# Designing a minibinder against a Thermosipho ABC transporter subunit

A protein surface built from β-strands poses two chemical problems at once. Exposed backbone needs hydrogen-bond partners in the proper geometry, while nonpolar side chains need cover from water. A binder must supply both and still get along with the charged residues nearby.

The target here comes from the fused ATPase/permease subunit of a Thermosipho ABC-type transport system involved in cytochrome bd biosynthesis.

Target sequence: MPLNKIEINSYYSRIGYLPQHSILFKGTVKENILLGEEKSLDDKLLEFLDYLALEKEVEEGGRNLSGGERQRIAIVRTFAKGDKDLYLLDEPTTYLDGAKIRTLKEMIKSKSSESIILIFLHSQDFLENLCDSIVEFS

The binder has 92 residues, with four helices and one strand.

Starting sequence: NFDELYAYFRVLAVAVHSSNDDLKKLYRIILKILEAIERRMAKGDFDDDDLDRLEEKAEEMANKNSKYDDELIRVILRILADIIEKYRKKNQ

Predicted structure:
């Protein structure tokens, strides 16, 4: 029996999901990352945000931000959710430069001690060295 | 040629050095789900009947007395199937 969208949304809180196209809303960077939760970001997540100030205003859909800025906010949002058993990352390297990709590798490696991480890739990617299994679809 | 612009994709799983038996069970379940989706898509069509059959399989997998109930496994299946079908359609 298929699940409806309401049932699926109630279960999304149990996984860390990075969609291919991030949905940002009007508010601050901090509000977009924490989604109403009161907690601090660890140093690695703050390093990944780089120059993006937590108080910076985000316009609806993030249209005042570059693709790379939107991607970094979305990734930090995903990892800030805390200790999930499963993370799903849909093309997480999009719009990232080499330095950010290296930091992302470190973040994934850190989470992978206590979580399963699935990464959806469009083509060969730098993340292959981190993976135990590869399933290919054509 | 459009095929060159929509290269194939892959799903990578990172299961790390953990002694957590529940995570090991979940990892095995996820791999079986991915393999089942791949096998059905390799036969050509992946439709609502295929999804229904995989959901029945998910209920069987959940009956292995694990931390992960059948509703969570079904949600994981639906998310994985939706993402993989999205990539399949981009390659057509």
């Amino acid at each position: 029996m298929p699940l409806n969208k309401i049932e699926i949304n109630s279960y999304y809180s149990r996984i860390g999901y990075l969609p291919q196209h991030s949905i940002l809303f009007k508010g601050t960077v901090k509000e977009n990352i924490l989604l109403g939760e009161e907690k601090s970001l660890d140093d690695k997540l703050l390093e990944f945000l780089d120059y993006l100030a937590l108080e910076k205003e985000v316009e609806e859909g993030g249209r005042n931000l570059s693709g790379g800025e939107r991607q970094r906010i979305a990734i930090v949002r995903t990892f800030a959710k805390g200790d999930k058993d499963l993370y799903l990352l849909d093309e997480p390297t999009t719009y990232l430069d080499g330095a950010k990709i290296r930091t992302l590798k470190e973040m994934i490696k850190s989470k992978s001690s206590e979580s399963i991480i699935l990464i959806f890739l469009h083509s060969q990617d730098f993340l292959e060295n981190l993976c135990d299994s590869i399933v290919e679809f054509s | 040629n459009f095929d060159e612009l929509y290269a194939y994709f892959r799903v990578l799983a990172v299961a790390v050095h953990s002694s957590n038996d529940d995570l090991k069970k979940l990892y095995r379940i996820i791999l079986k789900i991915l393999e089942a989706i791949e096998r059905r898509m390799a036969k050509g069509d992946f439709d609502d009947d295929d999804l229904d059959r995989l959901e029945e399989k998910a209920e069987e997998m959940a009956n292995k007395n694990s931390k992960y109930d059948d509703e969570l496994i079904r949600v994981i299946l639906r998310i994985l199937a939706d993402i993989i079908e999205k990539y399949r359609k981009k390659n057509q």

Each mutant is made from the best design so far, the incumbent, and compared with it. All structures and binding changes are a computational model's predictions, not laboratory observations. Swaps are always in the binder, and target residues are marked as such.

1. Problem: What does Y8S+V11W do to the binder's strand? Solution: Predicted binding is weaker. V11 rests against target F120 and F137 and pairs its backbone with target V135. Tryptophan loses that pairing and only grazes the area, perhaps because it is too bulky. S8 gains hydrogen bonds to target H122, but binder R10 loses its salt bridge to target E128.

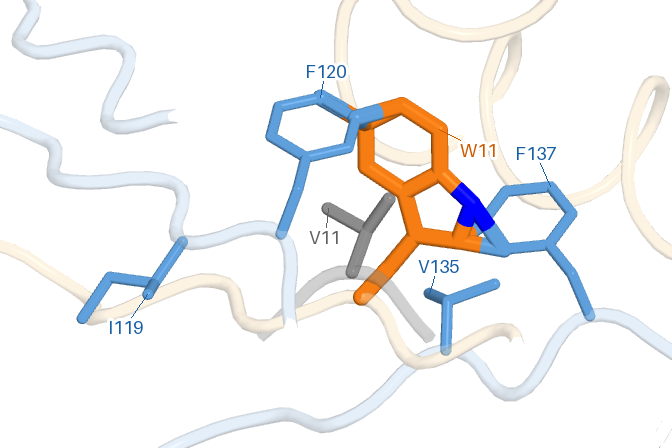
V11W near target F120, V135 and F137, with the old side chain gray, the new one orange and target residues blue. These views use one predicted model apiece and draw its polar contacts as dashes; only those that persist from model to model count as bonds in the text.

2. Problem: How does A15V+E55K+L80I fare, spanning a loop and helices 3 and 4? Solution: It is a far poorer predicted binder, with no reliable bound structure. In the incumbent, A15 and E55 hydrogen-bond to target D132 and M1 respectively, and L80 nestles among target L88, L118 and F120. Two new β-branched side chains and a charge reversal offer several possible causes.

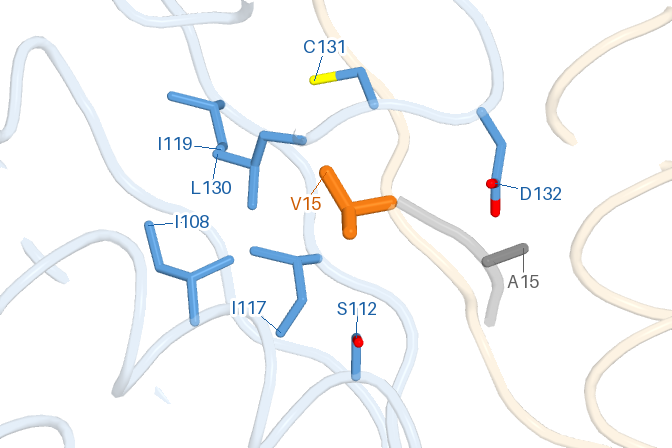
A15V with target S112, C131 and D132.

3. Problem: What follows from L23M+M41Y in helix 2? Solution: Predicted binding is much weaker, and the model cannot place the binder with confidence. L23 normally sits against target D85, E114, S115 and I116, while M41 just brushes target F137. Leucine has more contacts to lose, but the larger tyrosine could also be responsible.

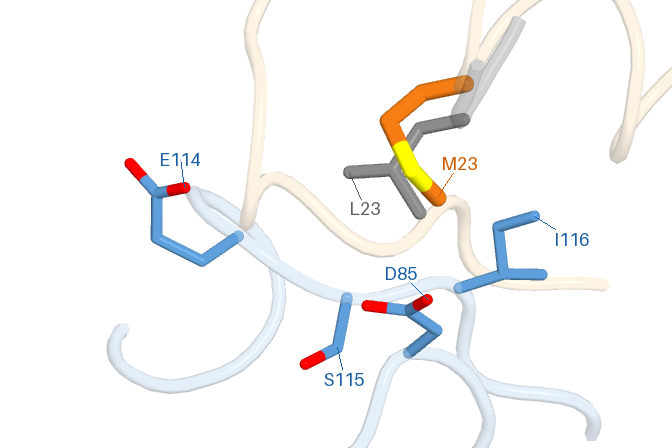
L23M laid onto the earlier pose, with target D85, E114, S115 and I116.

4. Problem: What about L5N+I76W, in helices 1 and 4? Solution: This mutant is a poorer predicted binder. I76 touches target L86, and tryptophan adds target L88 and L118. However, binder I30 loses target L86 and binder Y68 loses its hydrogen bond to target D85, so the ring may displace its neighbors. Position 5 makes no lasting contact, though asparagine could unsettle its helix.

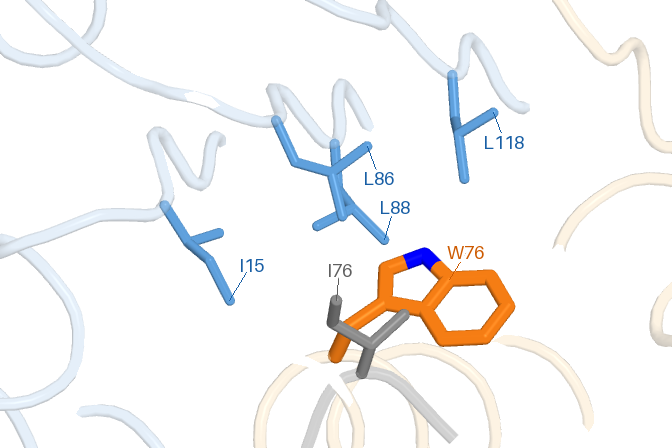
I76W with target I15, L86, L88 and L118.

5. Problem: Where does E55V+D69E+Y87Q lead, changing helix 3, the next loop and helix 4? Solution: Predicted binding is far weaker, and no dependable complex emerges. The swaps put at risk E55's hydrogen bond to target M1, D69's salt bridge to target R14, and Y87's contacts with target D90, E91 and F120. Their effects cannot be separated.

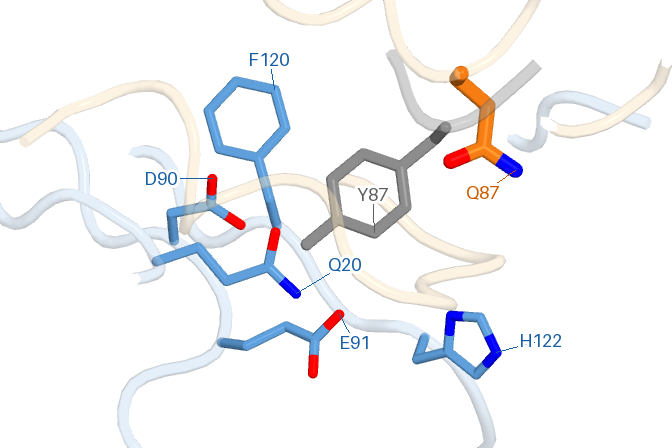
Y87Q laid onto the earlier pose, with target D90, E91 and F120.

6. Problem: How does helix 2 respond to Y27N+E38W? Solution: Predicted binding is about the same, and the starting design stays. Asparagine gives up tyrosine's hydrogen bond to target S133 and most of its contact with target I116. W38 lies against target F137, as glutamate does. The binder also shifts, with L12 replacing R10 as the backbone partner of target L121, so gains and losses may cancel.

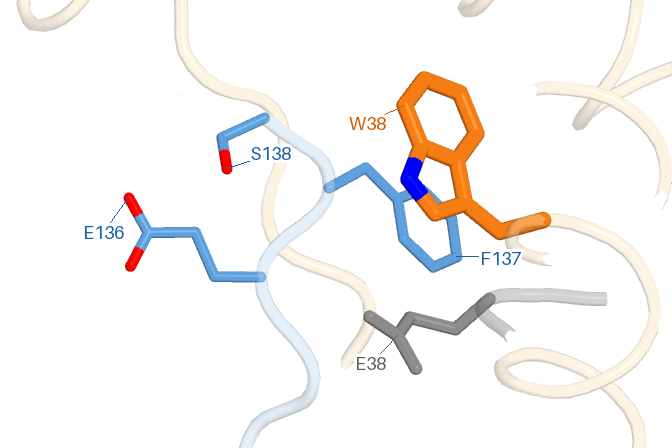
E38W with target E136, F137 and S138.

7. Problem: What comes of V14L+I84L+Y87K, in the strand and helix 4? Solution: Predicted binding is stronger, and this becomes the incumbent. L14 keeps valine's backbone pairing with target I117 and extends its packing to target L130. L84 reaches target F120 as well as F137. K87 replaces tyrosine's hydrogen bonds to target D90 and E91 with salt bridges, while binder K86 lets go of target Q20 and D90. Each swap makes chemical sense, but none earns the credit alone.

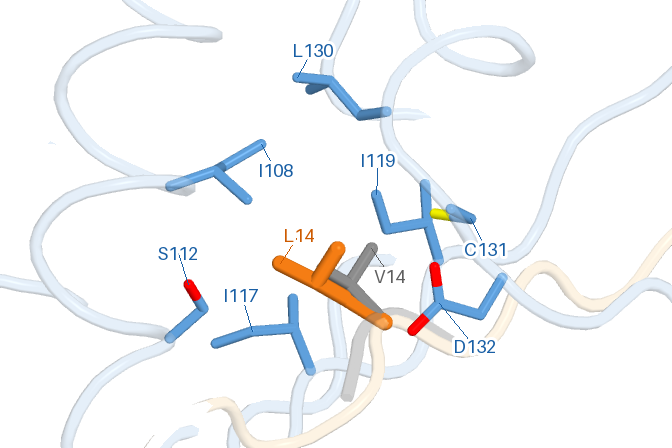
V14L with target S112, I117, L130 and C131.

8. Problem: What does V16K+D22R+K86R do, in the loop after the strand and helices 2 and 4? Solution: Predicted binding hardly changes, so the swaps are dropped. K16 trades valine's contact with target I116 for target L130 and D132, and R86 hydrogen-bonds to target Y17. R22 gains a salt bridge to target D85 but approaches target R14, whose positive charge may offset the benefit.

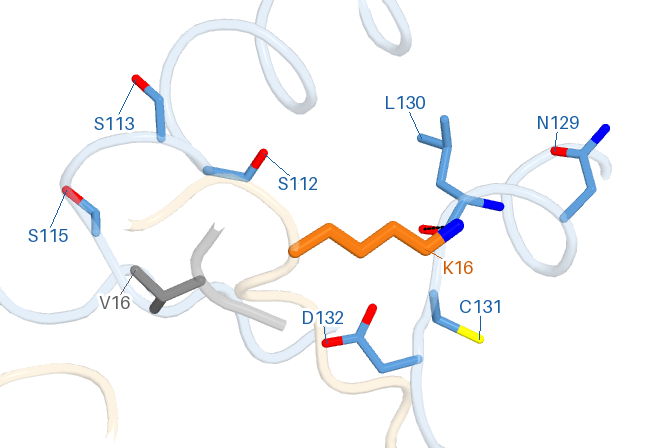
V16K with target S112, L130 and D132.

9. Problem: What happens with L12K+H17K, in the strand and the following loop? Solution: The result is a much poorer predicted binder. L12 pairs its backbone with target I119 and tucks against target L121, E128, C131 and I134. Lysine leaves all of these for target S113, plausibly because burying a charge is costly. Position 17 loses only a glancing contact with target S112.

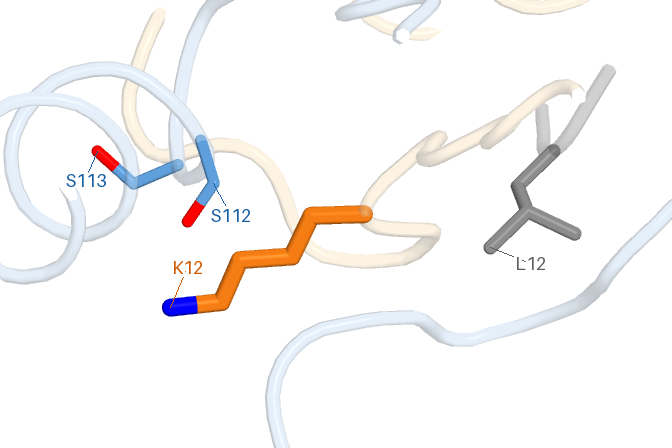
L12K with target S112 and S113, the old binder laid onto the new pose.

10. Problem: How does A13V+L31K+I83T compare, across the strand and helices 2 and 4? Solution: Predicted binding is weaker. V13 preserves backbone bonds to target D132 and S133 and adds contact with target L118. But K31 draws away from target S133, and the smaller, polar T83 loses target Y17 while keeping F120. Thinner packing by the helices may outweigh the strand's gain.

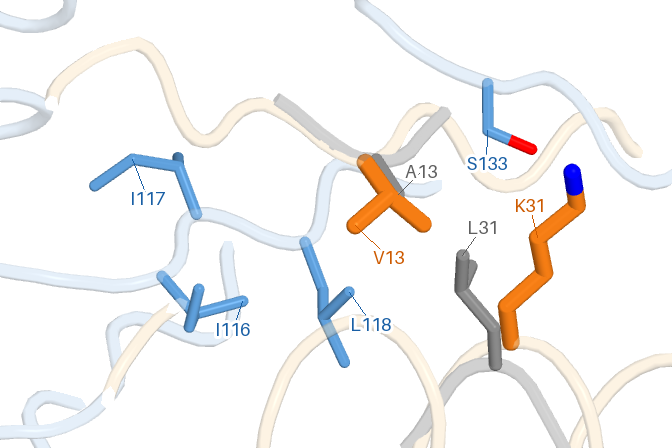
A13V and L31K with target I116, L118 and S133.

11. Problem: What is the effect of L31M+Y68F+L84M, in helix 2, a loop and helix 4? Solution: It makes a poorer predicted binder. M84 retains target F137 but loses F120, M31 leaves target S133, and position 68 remains marginal. Binder L34 and L80 both lose target L118, suggesting that even conservative swaps can loosen this nonpolar cluster.

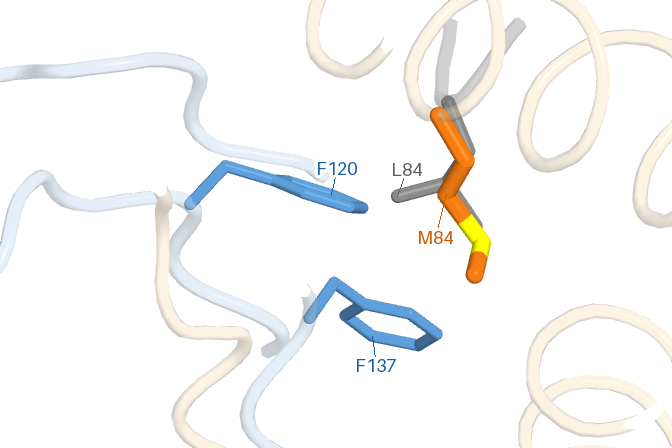
L84M with target F120 and F137.

12. Problem: What about L14F+L31P+L72V, in the strand and helices 2 and 4? Solution: Predicted binding is far weaker, with no trustworthy structure to inspect. Phenylalanine might overfill L14's place among target S112, I117, L130 and C131. Proline, lacking a backbone NH, could equally disrupt helix 2 where it meets target S133. L72 has little target contact to lose.

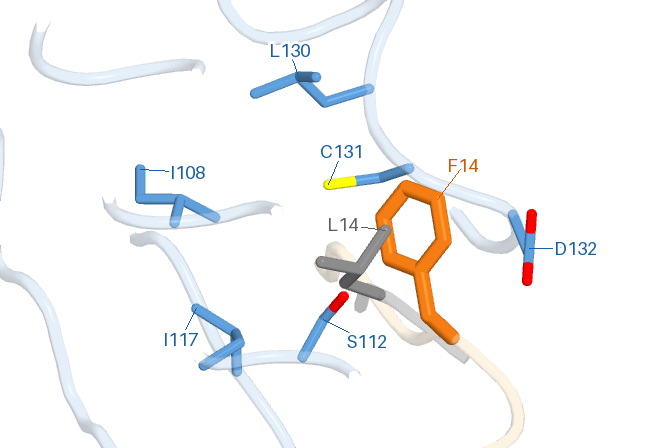
L14F laid onto the earlier pose, with target S112, I117, L130 and C131.

13. Problem: How does L12K+I83E play out in the strand and helix 4? Solution: This is a far poorer predicted binder, and its placement is uncertain. Both swaps put charge where a nonpolar side chain meets the target: L12 by target L121 and I134, and I83 by target Y17 and F120. The cost of stripping water from those charges is a plausible cause.

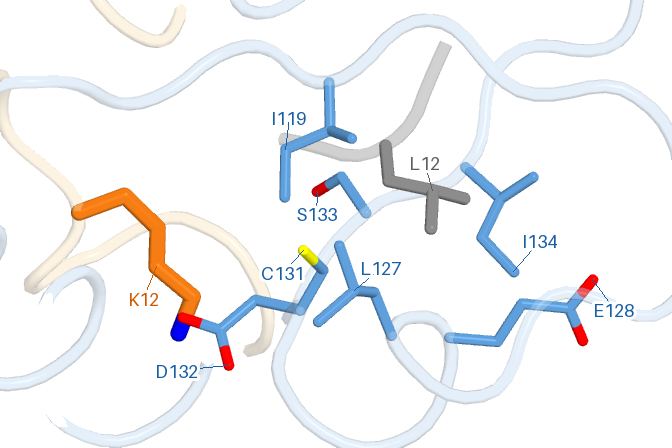
L12K laid onto the earlier pose, with target I119, E128, C131 and I134.

14. Problem: And L12K+E56K+E85L, in the strand and helices 3 and 4? Solution: Predicted binding is weaker. K12 merely skims target I117, losing leucine's packing and backbone bond. Positions 56 and 85 have no consistent target contact before or after. That points to L12K, though the contacts do not explain why this drop is smaller than in its earlier combinations.

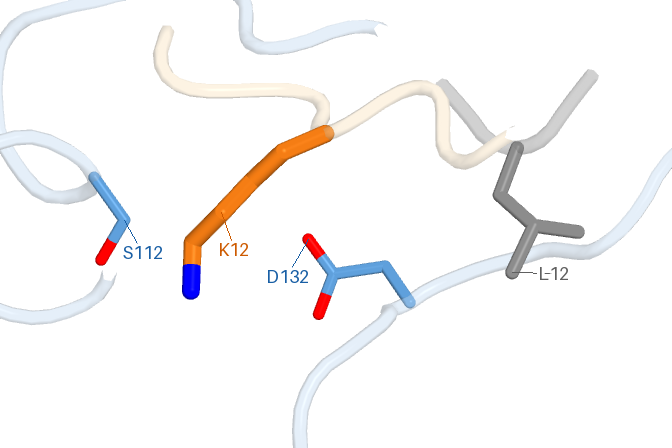
L12K with target S112 and D132, the old binder laid onto the new pose.

15. Problem: What does D69Y+V75I+L84W bring to helix 4 and the loop before it? Solution: Predicted binding is much weaker, and the model finds no convincing arrangement. In the incumbent, V75 meets target Y12, L84 meets target F120 and F137, and D69 has no stable partner. All three side chains grow, so crowding is a reasonable guess.

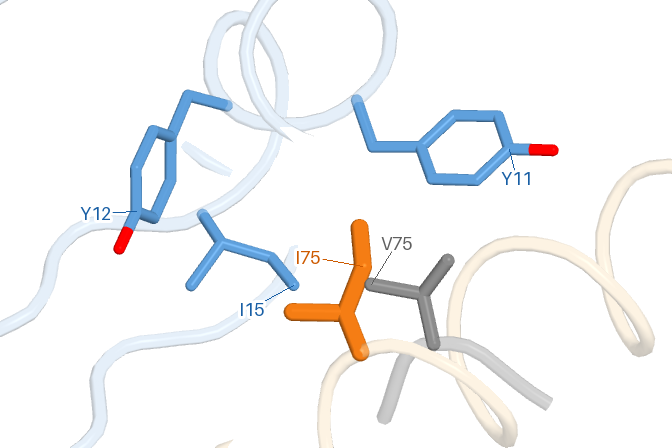
V75I with target Y11, Y12 and I15.

16. Problem: How does A13L+L26E+L72M fare, in the strand and helices 2 and 4? Solution: The mutant is a poorer predicted binder. L13 abandons alanine's backbone bonds to target D132 and S133 and lands on target F120, V135 and F137, suggesting a displaced strand. E26 largely loses leucine's hold on target I116. M72's added packing against target Y11, R14 and I15 apparently does not compensate.

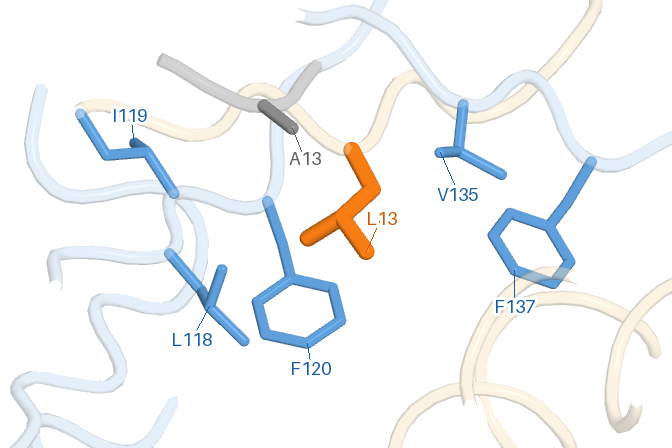
A13L with target F120, V135 and F137, the old binder laid onto the new pose.

17. Problem: What does V16K+D22R do without the swap at position 86? Solution: Predicted binding is essentially unchanged, and the incumbent stays. K16 again hydrogen-bonds to the backbone of target L130, and R22 again finds both target D85 and the like-charged R14. Comparison with mutant 8 suggests that K86R contributes little.

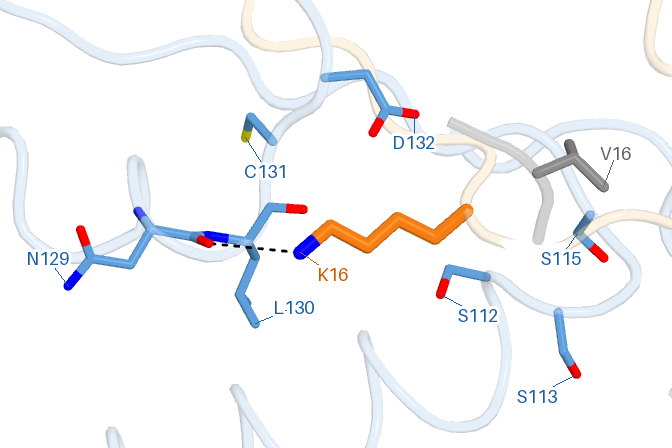
V16K with target S112, L130 and D132.

18. Problem: What follows from L12I+I76V, in the strand and helix 4? Solution: Predicted binding is weaker. Isoleucine loses leucine's backbone pairing with target I119 and makes only faint contacts. The shorter V76 keeps target L86 but loses target I15, and helix 2 sheds packing too. Shape may therefore matter at position 12 as well as hydrophobicity, although I76V could share the blame.

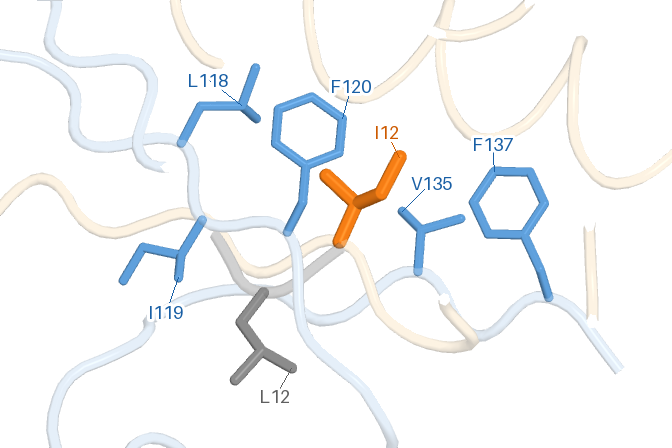
L12I with target L118, I119 and F120, the old binder laid onto the new pose.

19. Problem: What does A15L+V16K do in the loop after the strand? Solution: It gives a better predicted binder, which becomes the incumbent. L15 keeps the backbone hydrogen bond to target D132 and covers target S115 and I116. K16 pairs its backbone with target S112, hydrogen-bonds to target L130 and forms a salt bridge with target D132. V16K brings no net gain alongside D22R, so leucine may help by taking over valine's contact with target I116. Neither swap is tested alone.

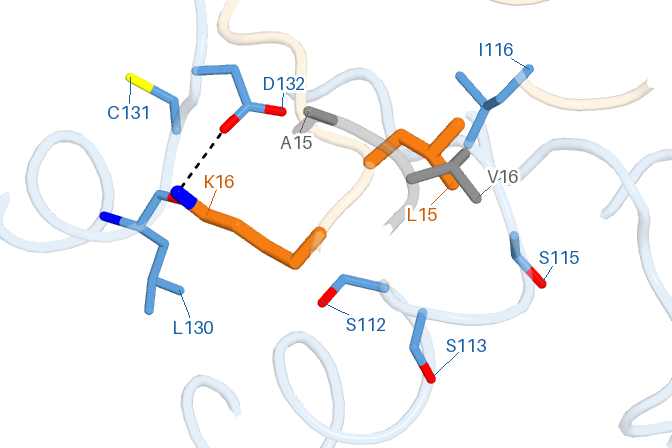
A15L and V16K with target S112, S115, I116, L130 and D132.

The best design overall is mutant 19, carrying V14L+A15L+V16K+I84L+Y87K. Its predicted binding is far stronger than the starting design's, and the model is confident in its interface.

Final sequence: NFDELYAYFRVLALLKHSSNDDLKKLYRIILKILEAIERRMAKGDFDDDDLDRLEEKAEEMANKNSKYDDELIRVILRILADILEKKRKKNQ

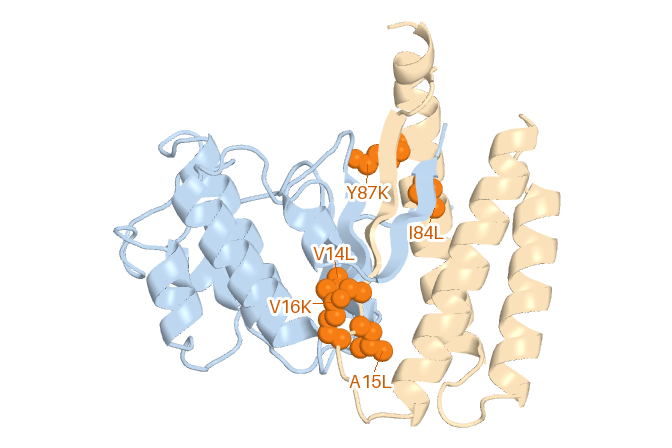
The final complex, with the target pale blue, the binder pale orange and side chains that differ from the start as orange spheres.

What does this target want from a binder? The predictions favor a strand at binder positions 8 to 14 that pairs with target backbone on both sides: I117, I119 and L121 on one, and D132, S133, V135 and F137 on the other. They favor compact side chains at binder V11 and A13, and leucines at 12 and 14. Binder R10 supplies a positive charge for target E128 and E136, and the loop does best with leucine at 15 and lysine at 16 together.

On the helices, the favored side chains are mostly medium-sized and nonpolar. Binder L23, L26, I30 and L34 cover the area around target I116 and L118. Binder I76, I79, I83 and L84 cover target L86, L88, Y17, F120 and F137, with binder L80 also on target L118. At the rim, lysine at binder position 87 suits target D90 and E91.

The predictions argue against charge at packed binder positions 12, 26 and 83, tryptophan at 11, 76 or 84, and proline within helix 2. Because every mutant combines swaps, these warnings are inferences, with lysine at 12 the best supported. The designs with stronger predicted binding keep the strand's pairing intact while extending nonpolar contact modestly and placing lysines beside the target's acidic residues.